Researcher: The target is dihydroorotate dehydrogenase from Eubacteriales, possibly a single domain of it: MGIMIVGGDNIKMINCHLCSKGFCVIKHISGRKNNHKCVDIPQNAELVIVLIDFVNHKLCEHIKKESKKLGIKTIYSKRAWSSIENLLLTI

The starting antibody Fv, with heavy (HC) and light (LC) chains each numbered sequentially, is: VH: EVQLVESGGGLVQPGGSLRLSCAASGFRIKNGAMHWVRQAPGKGLEWVASINLFDRETSYADSVKGRFTISADTSKNTAYLQMNSLRAEDTAVYYCARLRVFLSYDGTFMRYVGYWGQGTLVTVSS VL: DIQMTQSPSSLSASVGDRVTITCRASQSISDSLAWYQQKPGKAPKLLIYSYDTLESGVPSRFSGSRSGTDFTLTISSLQPEDFATYYCQQGYSYYPFTFGQGTKVEIK

Predicted starting complex, target first:
């Protein structure tokens, strides 16, 4: 299952855990030092994980509203693996 | 590689029906939305219908509401357009379309048709 | 609905000419504009998105610019393969998708 992660500077531990569960992080956008005008959401991204600790509230609510309208499956989690793992179990 | 292949076009009399199919490969249609866009001969592009496969919500252009139905079978990775009560003005090449979605730095989503099928011609004529 | 008014509807030009095509939105669409090229019998092909960003593989002679709600596609030196119809599309609102009426670029 292809995953895009929004937020966080270093997702190495999250990536390792996701790999052990059979997921693949195919794109990561940090919330910092992004000089790109816009970034493509990959067609093979089956899930978007928004790390709420690194994404301001206004941006998080906007992504939530827009992803629903676009049919993009999105979850919103703190960066702690236990929080991500619990949300993955519900999907 | 993303690929869309339409089929089901042909000649039909006014008042008739056709069902178009769009087989997708290189991605799972369940992870977004699928769209139909048509182009009458010598004319521009007109959006026709969309289906959001997350919640199955559908949207239609006013010119086709009540006559056309968009649907999808995610197990076959295929979208459909059922066209009923066809009129001469429905004569067009029908394209299956998939958006590329971009997230800008300020949180704005931008949506453009990034993938088109080859198109299938529907001719409504006596 | 956001209306996209494209001009001219057609133009004639020679190989090597500089060509400009304009698209005006009926309201602000921010940077959310794309340009497509369509050759006869083919599906449209995305050239430019976010008003000025070239799609992969698109030659650098294509460029896009914006002034308010006026958007411009420029071909700096027209090539034989550039004779086609060009469309703009707003990517700001969801439904309906709205396209410009098209501009046919023909050989003079």

Modeller: All structures and outcomes here are computed, and none comes from experiment.

Researcher: The first step is HC Phe102→Asn + LC Asp52→Gln. Phe102, in CDR-H3, lies against target Cys38, Val39 and Asp40, while Asp52, in CDR-L2, forms a salt bridge with target Lys37. Is the target predicted to be held more firmly?

Modeller: No, far less firmly, and no reliable pose emerges. Losing the aromatic packing, the charge pair or both could be responsible.

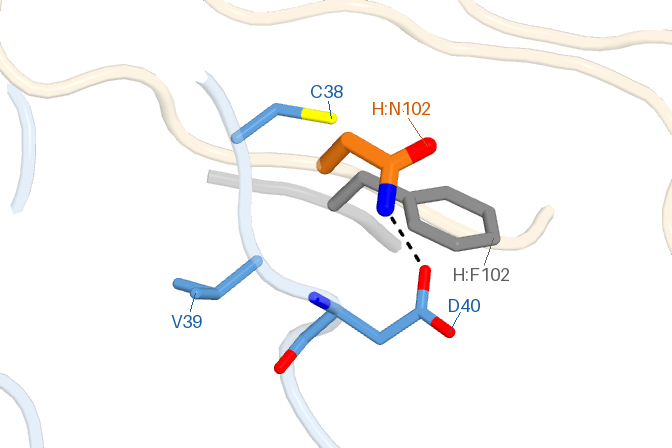
HC Phe102→Asn beside target Cys38, Val39 and Asp40, with the old side chain gray, the new one orange and target residues blue. Here and below, any dashes link polar atoms that lie close in one sampled model; the text follows the consensus of the predictions, so the two can differ.

Researcher: HC Ser104, in CDR-H3, only grazes target Lys37 and Cys38. Does HC Ser104→Thr favour or disfavour the modelled complex?

Modeller: Neither. Threonine grazes the same pair, so its extra methyl apparently finds little to do. HC Tyr105 picks up target Lys33, but the parent stays.

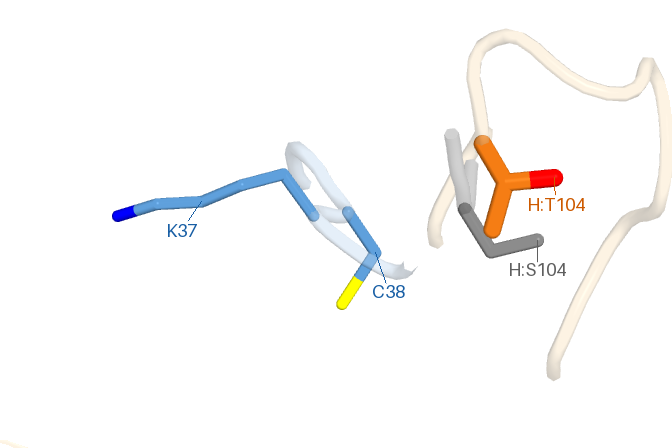
HC Ser104→Thr with target Lys37 and Cys38.

Researcher: Does HC Ser104→Val, at that same lightly touching position, help or harm predicted binding?

Modeller: Neither, really. Valine is just as peripheral, suggesting that the hydroxyl contributes little in this parent.

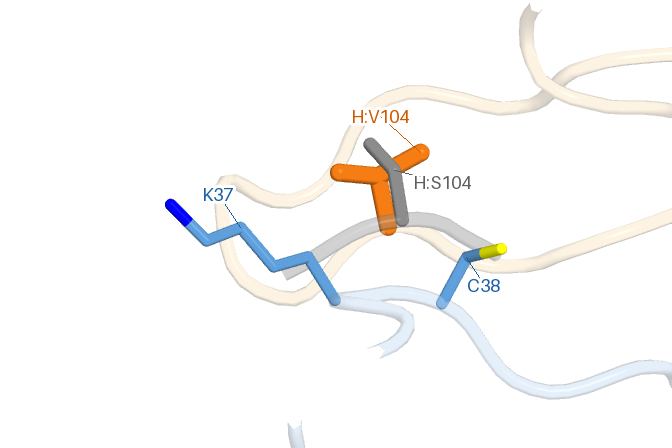
HC Ser104→Val with target Lys37 and Cys38.

Researcher: HC Phe54, in CDR-H2, rests on target Gly71. Would you expect a firmer hold from HC Phe54→Ile?

Modeller: No, about as firm. Isoleucine touches target Gly71 and Lys73, while HC Asn52 loses a hydrogen bond to the backbone of target Lys69. A ring seems optional here.

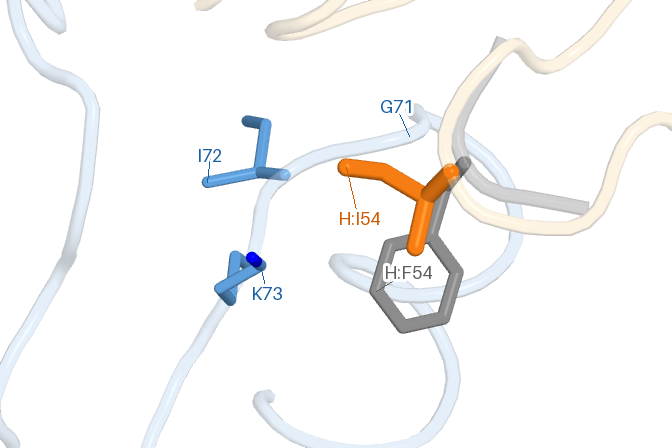
HC Phe54→Ile with target Gly71, Ile72 and Lys73.

Researcher: HC Leu103, in CDR-H3, pairs backbone to backbone with target Val39. How does HC Leu103→Asp affect predicted complex formation?

Modeller: It is strongly disfavoured, with no dependable pose. Aspartate could make the same backbone bond, so I suspect the cost of putting a charge near the target's hydrophobic side chains.

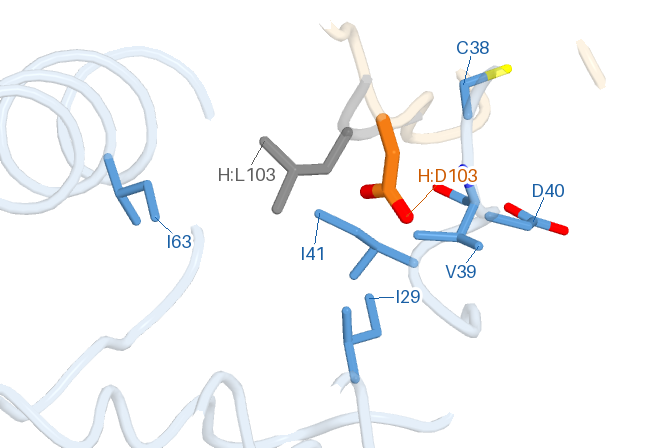
HC Leu103→Asp, laid onto the parent's pose, with target Val39, Ile41 and Ile63.

Researcher: HC Arg100, also in CDR-H3, forms a salt bridge with target Asp40. Tell me plainly what HC Arg100→Glu does to modelled binding.

Modeller: It harms it greatly, and the complex cannot be placed with confidence. Reversing the charge probably turns attraction to Asp40 into repulsion.

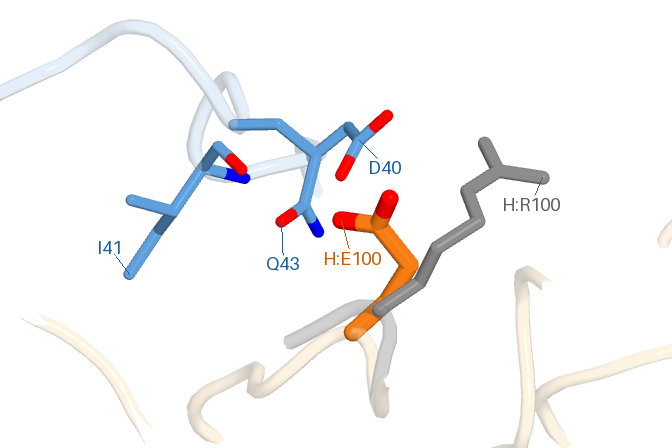
HC Arg100→Glu, laid onto the parent's pose, with target Asp40, Ile41 and Gln43.

Researcher: Next is HC Phe54→Tyr + HC Val101→Ile. Phe54 sits on target Gly71. Val101, in CDR-H3, bonds backbone to backbone with target Ile41 and packs against that residue, Leu70 and Ile72. Is the predicted grip firmer?

Modeller: Yes, and this becomes the parent. Tyr54 also reaches target Lys73, Ile101 keeps valine's contacts, and HC Tyr105 gains target Lys33. The larger isoleucine may fill the hydrophobic patch better, but neither change can take the credit alone.

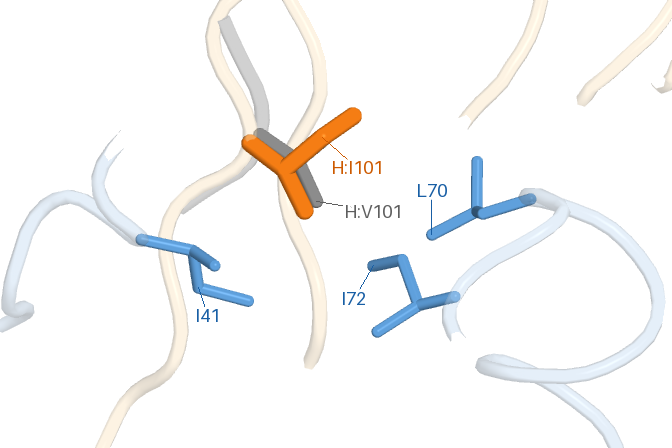
HC Val101→Ile with target Ile41, Leu70 and Ile72.

Researcher: HC Tyr115, at the end of CDR-H3, leans on target Gln43. Is the computed complex favoured by HC Tyr115→Phe?

Modeller: It is essentially unaffected. Phenylalanine leans on Gln43 too, so the hydroxyl looks dispensable. The parent stays.

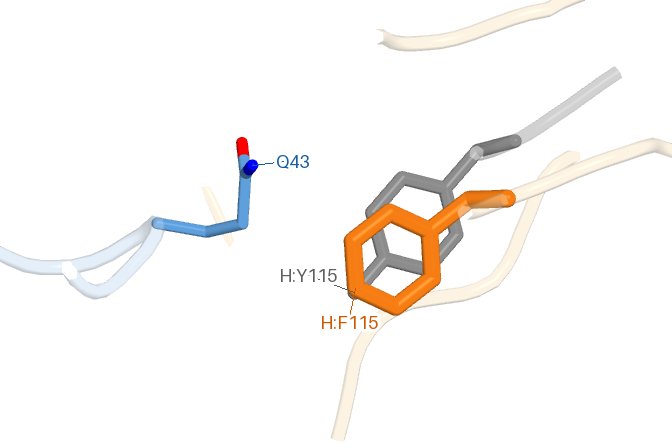
HC Tyr115→Phe with target Gln43.

Researcher: Take HC Arg100→His + LC Tyr49→Ile. Arg100 pairs with target Asp40, and the framework Tyr49 now just brushes target Cys38. Help or harm, as predicted?

Modeller: Harm. His100 loses the salt bridge and merely skims target Gln43, and Ile49 makes no lasting contact. A shorter, mostly neutral histidine is the likelier cause, consistent with the glutamate result, though the LC change may contribute.

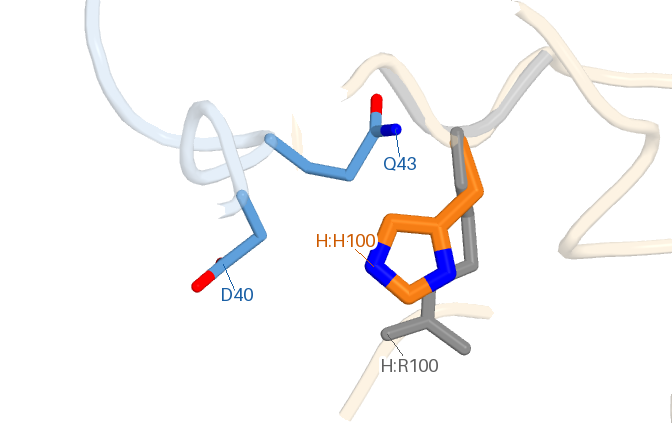
HC Arg100→His with target Asp40 and Gln43.

Researcher: HC Tyr105, in CDR-H3, packs against target Ile29 and Lys33. Does HC Tyr105→Ser tighten the modelled hold?

Modeller: No, it is about as firm. Serine has only glancing contact with target Lys33 and Lys37, so the ring's packing seems to be worth little in this parent.

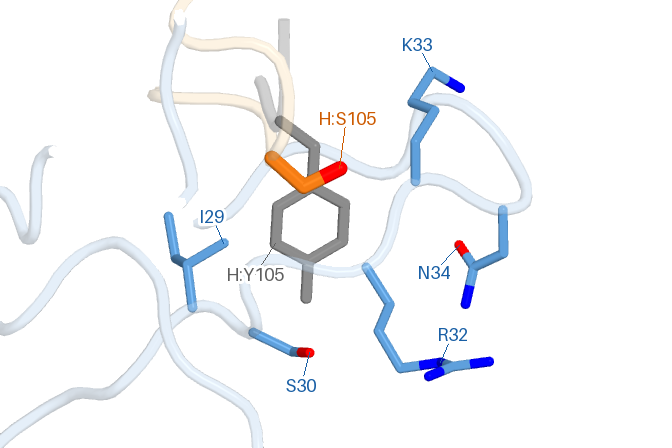
HC Tyr105→Ser with target Ile29, Lys33 and Asn34.

Researcher: HC Thr108, in CDR-H3, hardly meets target His62. Is complex formation expected to be favoured or disfavoured by HC Thr108→Pro?

Modeller: Strongly favoured, and this is the new parent. Proline itself only brushes His62 and Glu66 on the target's helix. However, the backbone of HC Ser104 now hydrogen-bonds to His62, and HC Tyr105 reaches target Gly31, while a few other contacts lapse. Proline restricts the backbone, so it may hold the loop in a shape that suits the target.

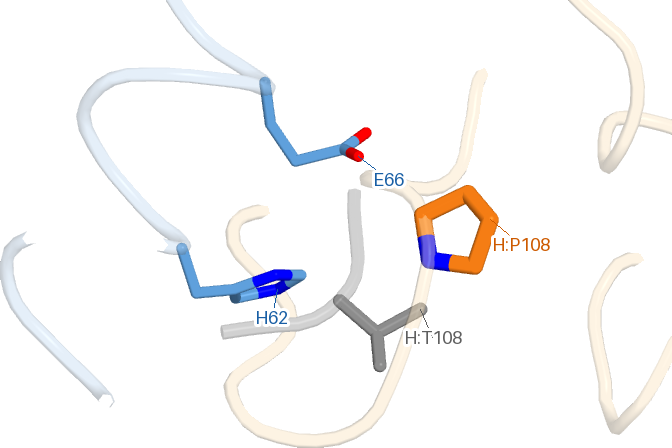
HC Thr108→Pro, with the old binder laid onto the new pose, beside target His62 and Glu66.

Researcher: HC Asp106, in CDR-H3, has a salt bridge to target Lys33. Does HC Asp106→Ser help or harm computed binding?

Modeller: Neither, really, so Asp106 stays. Serine gives up the bridge and grazes target His62, while HC Arg28 gains a bridge to target Glu46. The lost pair may be weak, or offset by the new one.

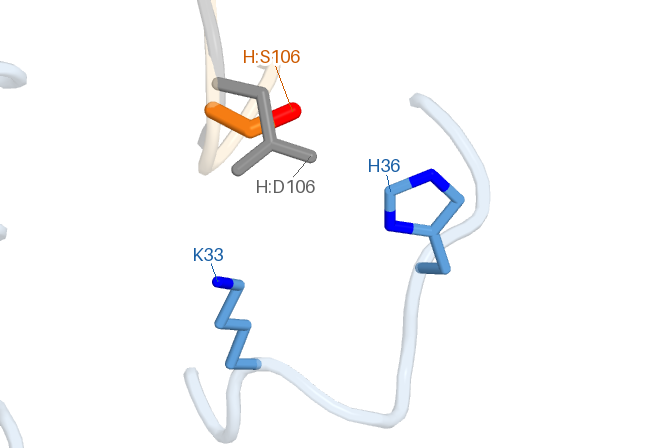
HC Asp106→Ser with target Lys33 and His36.

Researcher: Consider HC Tyr105→Trp + HC Tyr115→Glu. Tyr105 now touches target Ile29, Gly31, His36 and Leu59, with a hydrogen bond to His36, and Tyr115 rests on target Gln43. Is the target bound more firmly in the prediction?

Modeller: No, less firmly. Trp105 spreads across the target loop but loses the His36 bond. Glu115 hydrogen-bonds to Gln43, yet HC Val2 and Phe27 lose their packing on that residue, and the hydrogen bond from HC Arg98 shifts to its backbone. Disturbing that cluster may be the cost, although tryptophan's bulk could matter too.

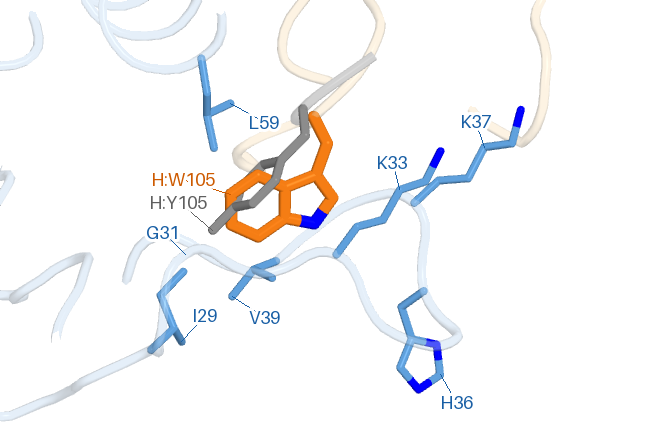
HC Tyr105→Trp with target Ile29, Gly31, Lys33, His36 and Leu59.

Researcher: HC Ile101 keeps its backbone pairing with target Ile41 and touches target Leu70 and Ile72. Does HC Ile101→Tyr favour the predicted complex?

Modeller: Formation is about the same. Tyrosine preserves all of those contacts, so the site seems to accept a larger side chain without rewarding it. Isoleucine stays.

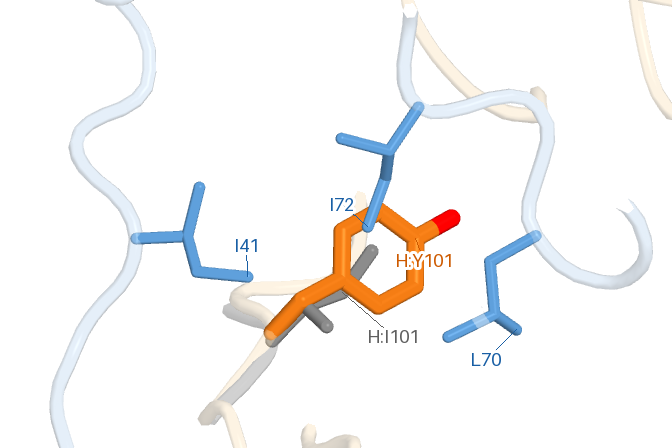
HC Ile101→Tyr with target Ile41, Leu70 and Ile72.

Researcher: The backbone of HC Ser104 now bonds to target His62. In this parent, does HC Ser104→Thr help or harm modelled binding?

Modeller: It helps, and is carried forward. Threonine keeps the backbone bond and adds a side-chain hydrogen bond to His62, while HC Arg28 pairs with target Glu46. The same change was neutral earlier, so the loop containing Pro108 probably brings the hydroxyl within reach of a partner.

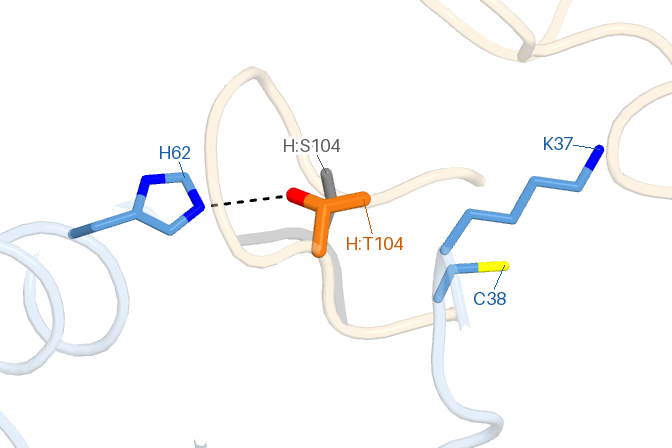
HC Ser104→Thr with target Lys37, Cys38 and His62.

Researcher: Now HC Arg28→Thr + HC Asp106→Ser. Arg28, in CDR-H1, forms a salt bridge with target Glu46, and Asp106 forms one with target Lys33. Is a firmer hold expected?

Modeller: No, much the same, so the parent stays. Thr28 rests against Glu46 and Ser106 skims target His62. Both bridges go at no clear cost, which suggests that neither contributes much.

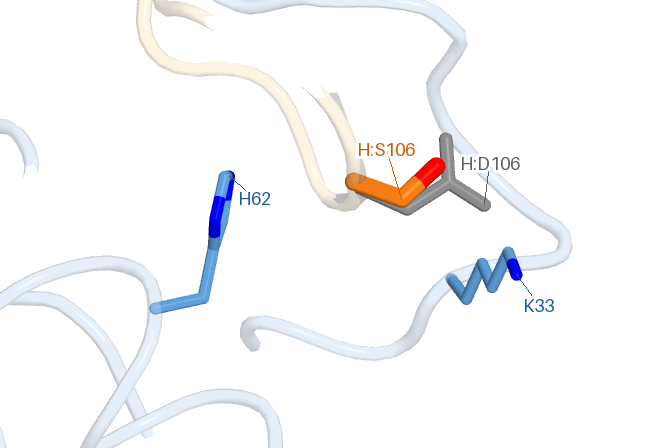
HC Asp106→Ser with target Lys33 and His62.

Researcher: Which design is best overall?

Modeller: The one carrying HC Phe54→Tyr + Val101→Ile + Ser104→Thr + Thr108→Pro. It is predicted to bind far better than the start, with a confidently modelled interface: VH: EVQLVESGGGLVQPGGSLRLSCAASGFRIKNGAMHWVRQAPGKGLEWVASINLYDRETSYADSVKGRFTISADTSKNTAYLQMNSLRAEDTAVYYCARLRIFLTYDGPFMRYVGYWGQGTLVTVSS VL: DIQMTQSPSSLSASVGDRVTITCRASQSISDSLAWYQQKPGKAPKLLIYSYDTLESGVPSRFSGSRSGTDFTLTISSLQPEDFATYYCQQGYSYYPFTFGQGTKVEIK

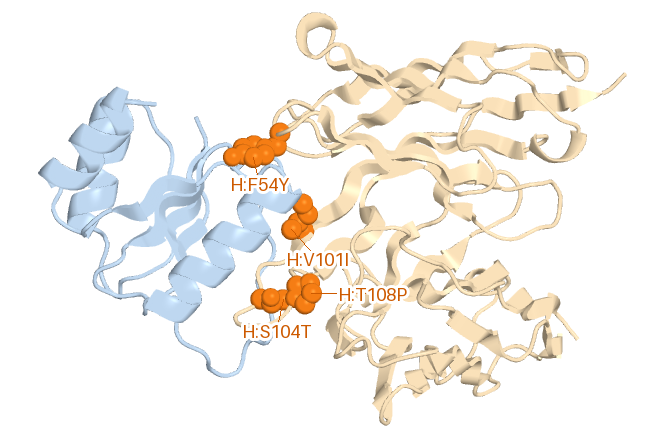
The whole final complex, with the target pale blue, the binder pale orange and side chains that differ from the start as orange spheres.

Researcher: What does this target want from a binder?

Modeller: The predictions favour a CDR-H3 that pairs its backbone with target Val39 and Ile41. Along that stretch, they favour arginine at HC 100 facing target Asp40, and hydrophobic side chains at HC 101 and 103. HC Phe109, never varied, also covers the target's hydrophobic patch around Ile63 and Leu70. Proline at HC 108 gives the largest predicted gain, and with it in place, threonine at HC 104 suits target His62.

HC Phe102, LC Asp52 and a ring at HC 115 are worth keeping, although the evidence comes from paired changes. HC 54 appears tolerant, and the salt bridges from HC 28 and 106 seem optional. Above all, avoid acidic residues at HC 100 and 103.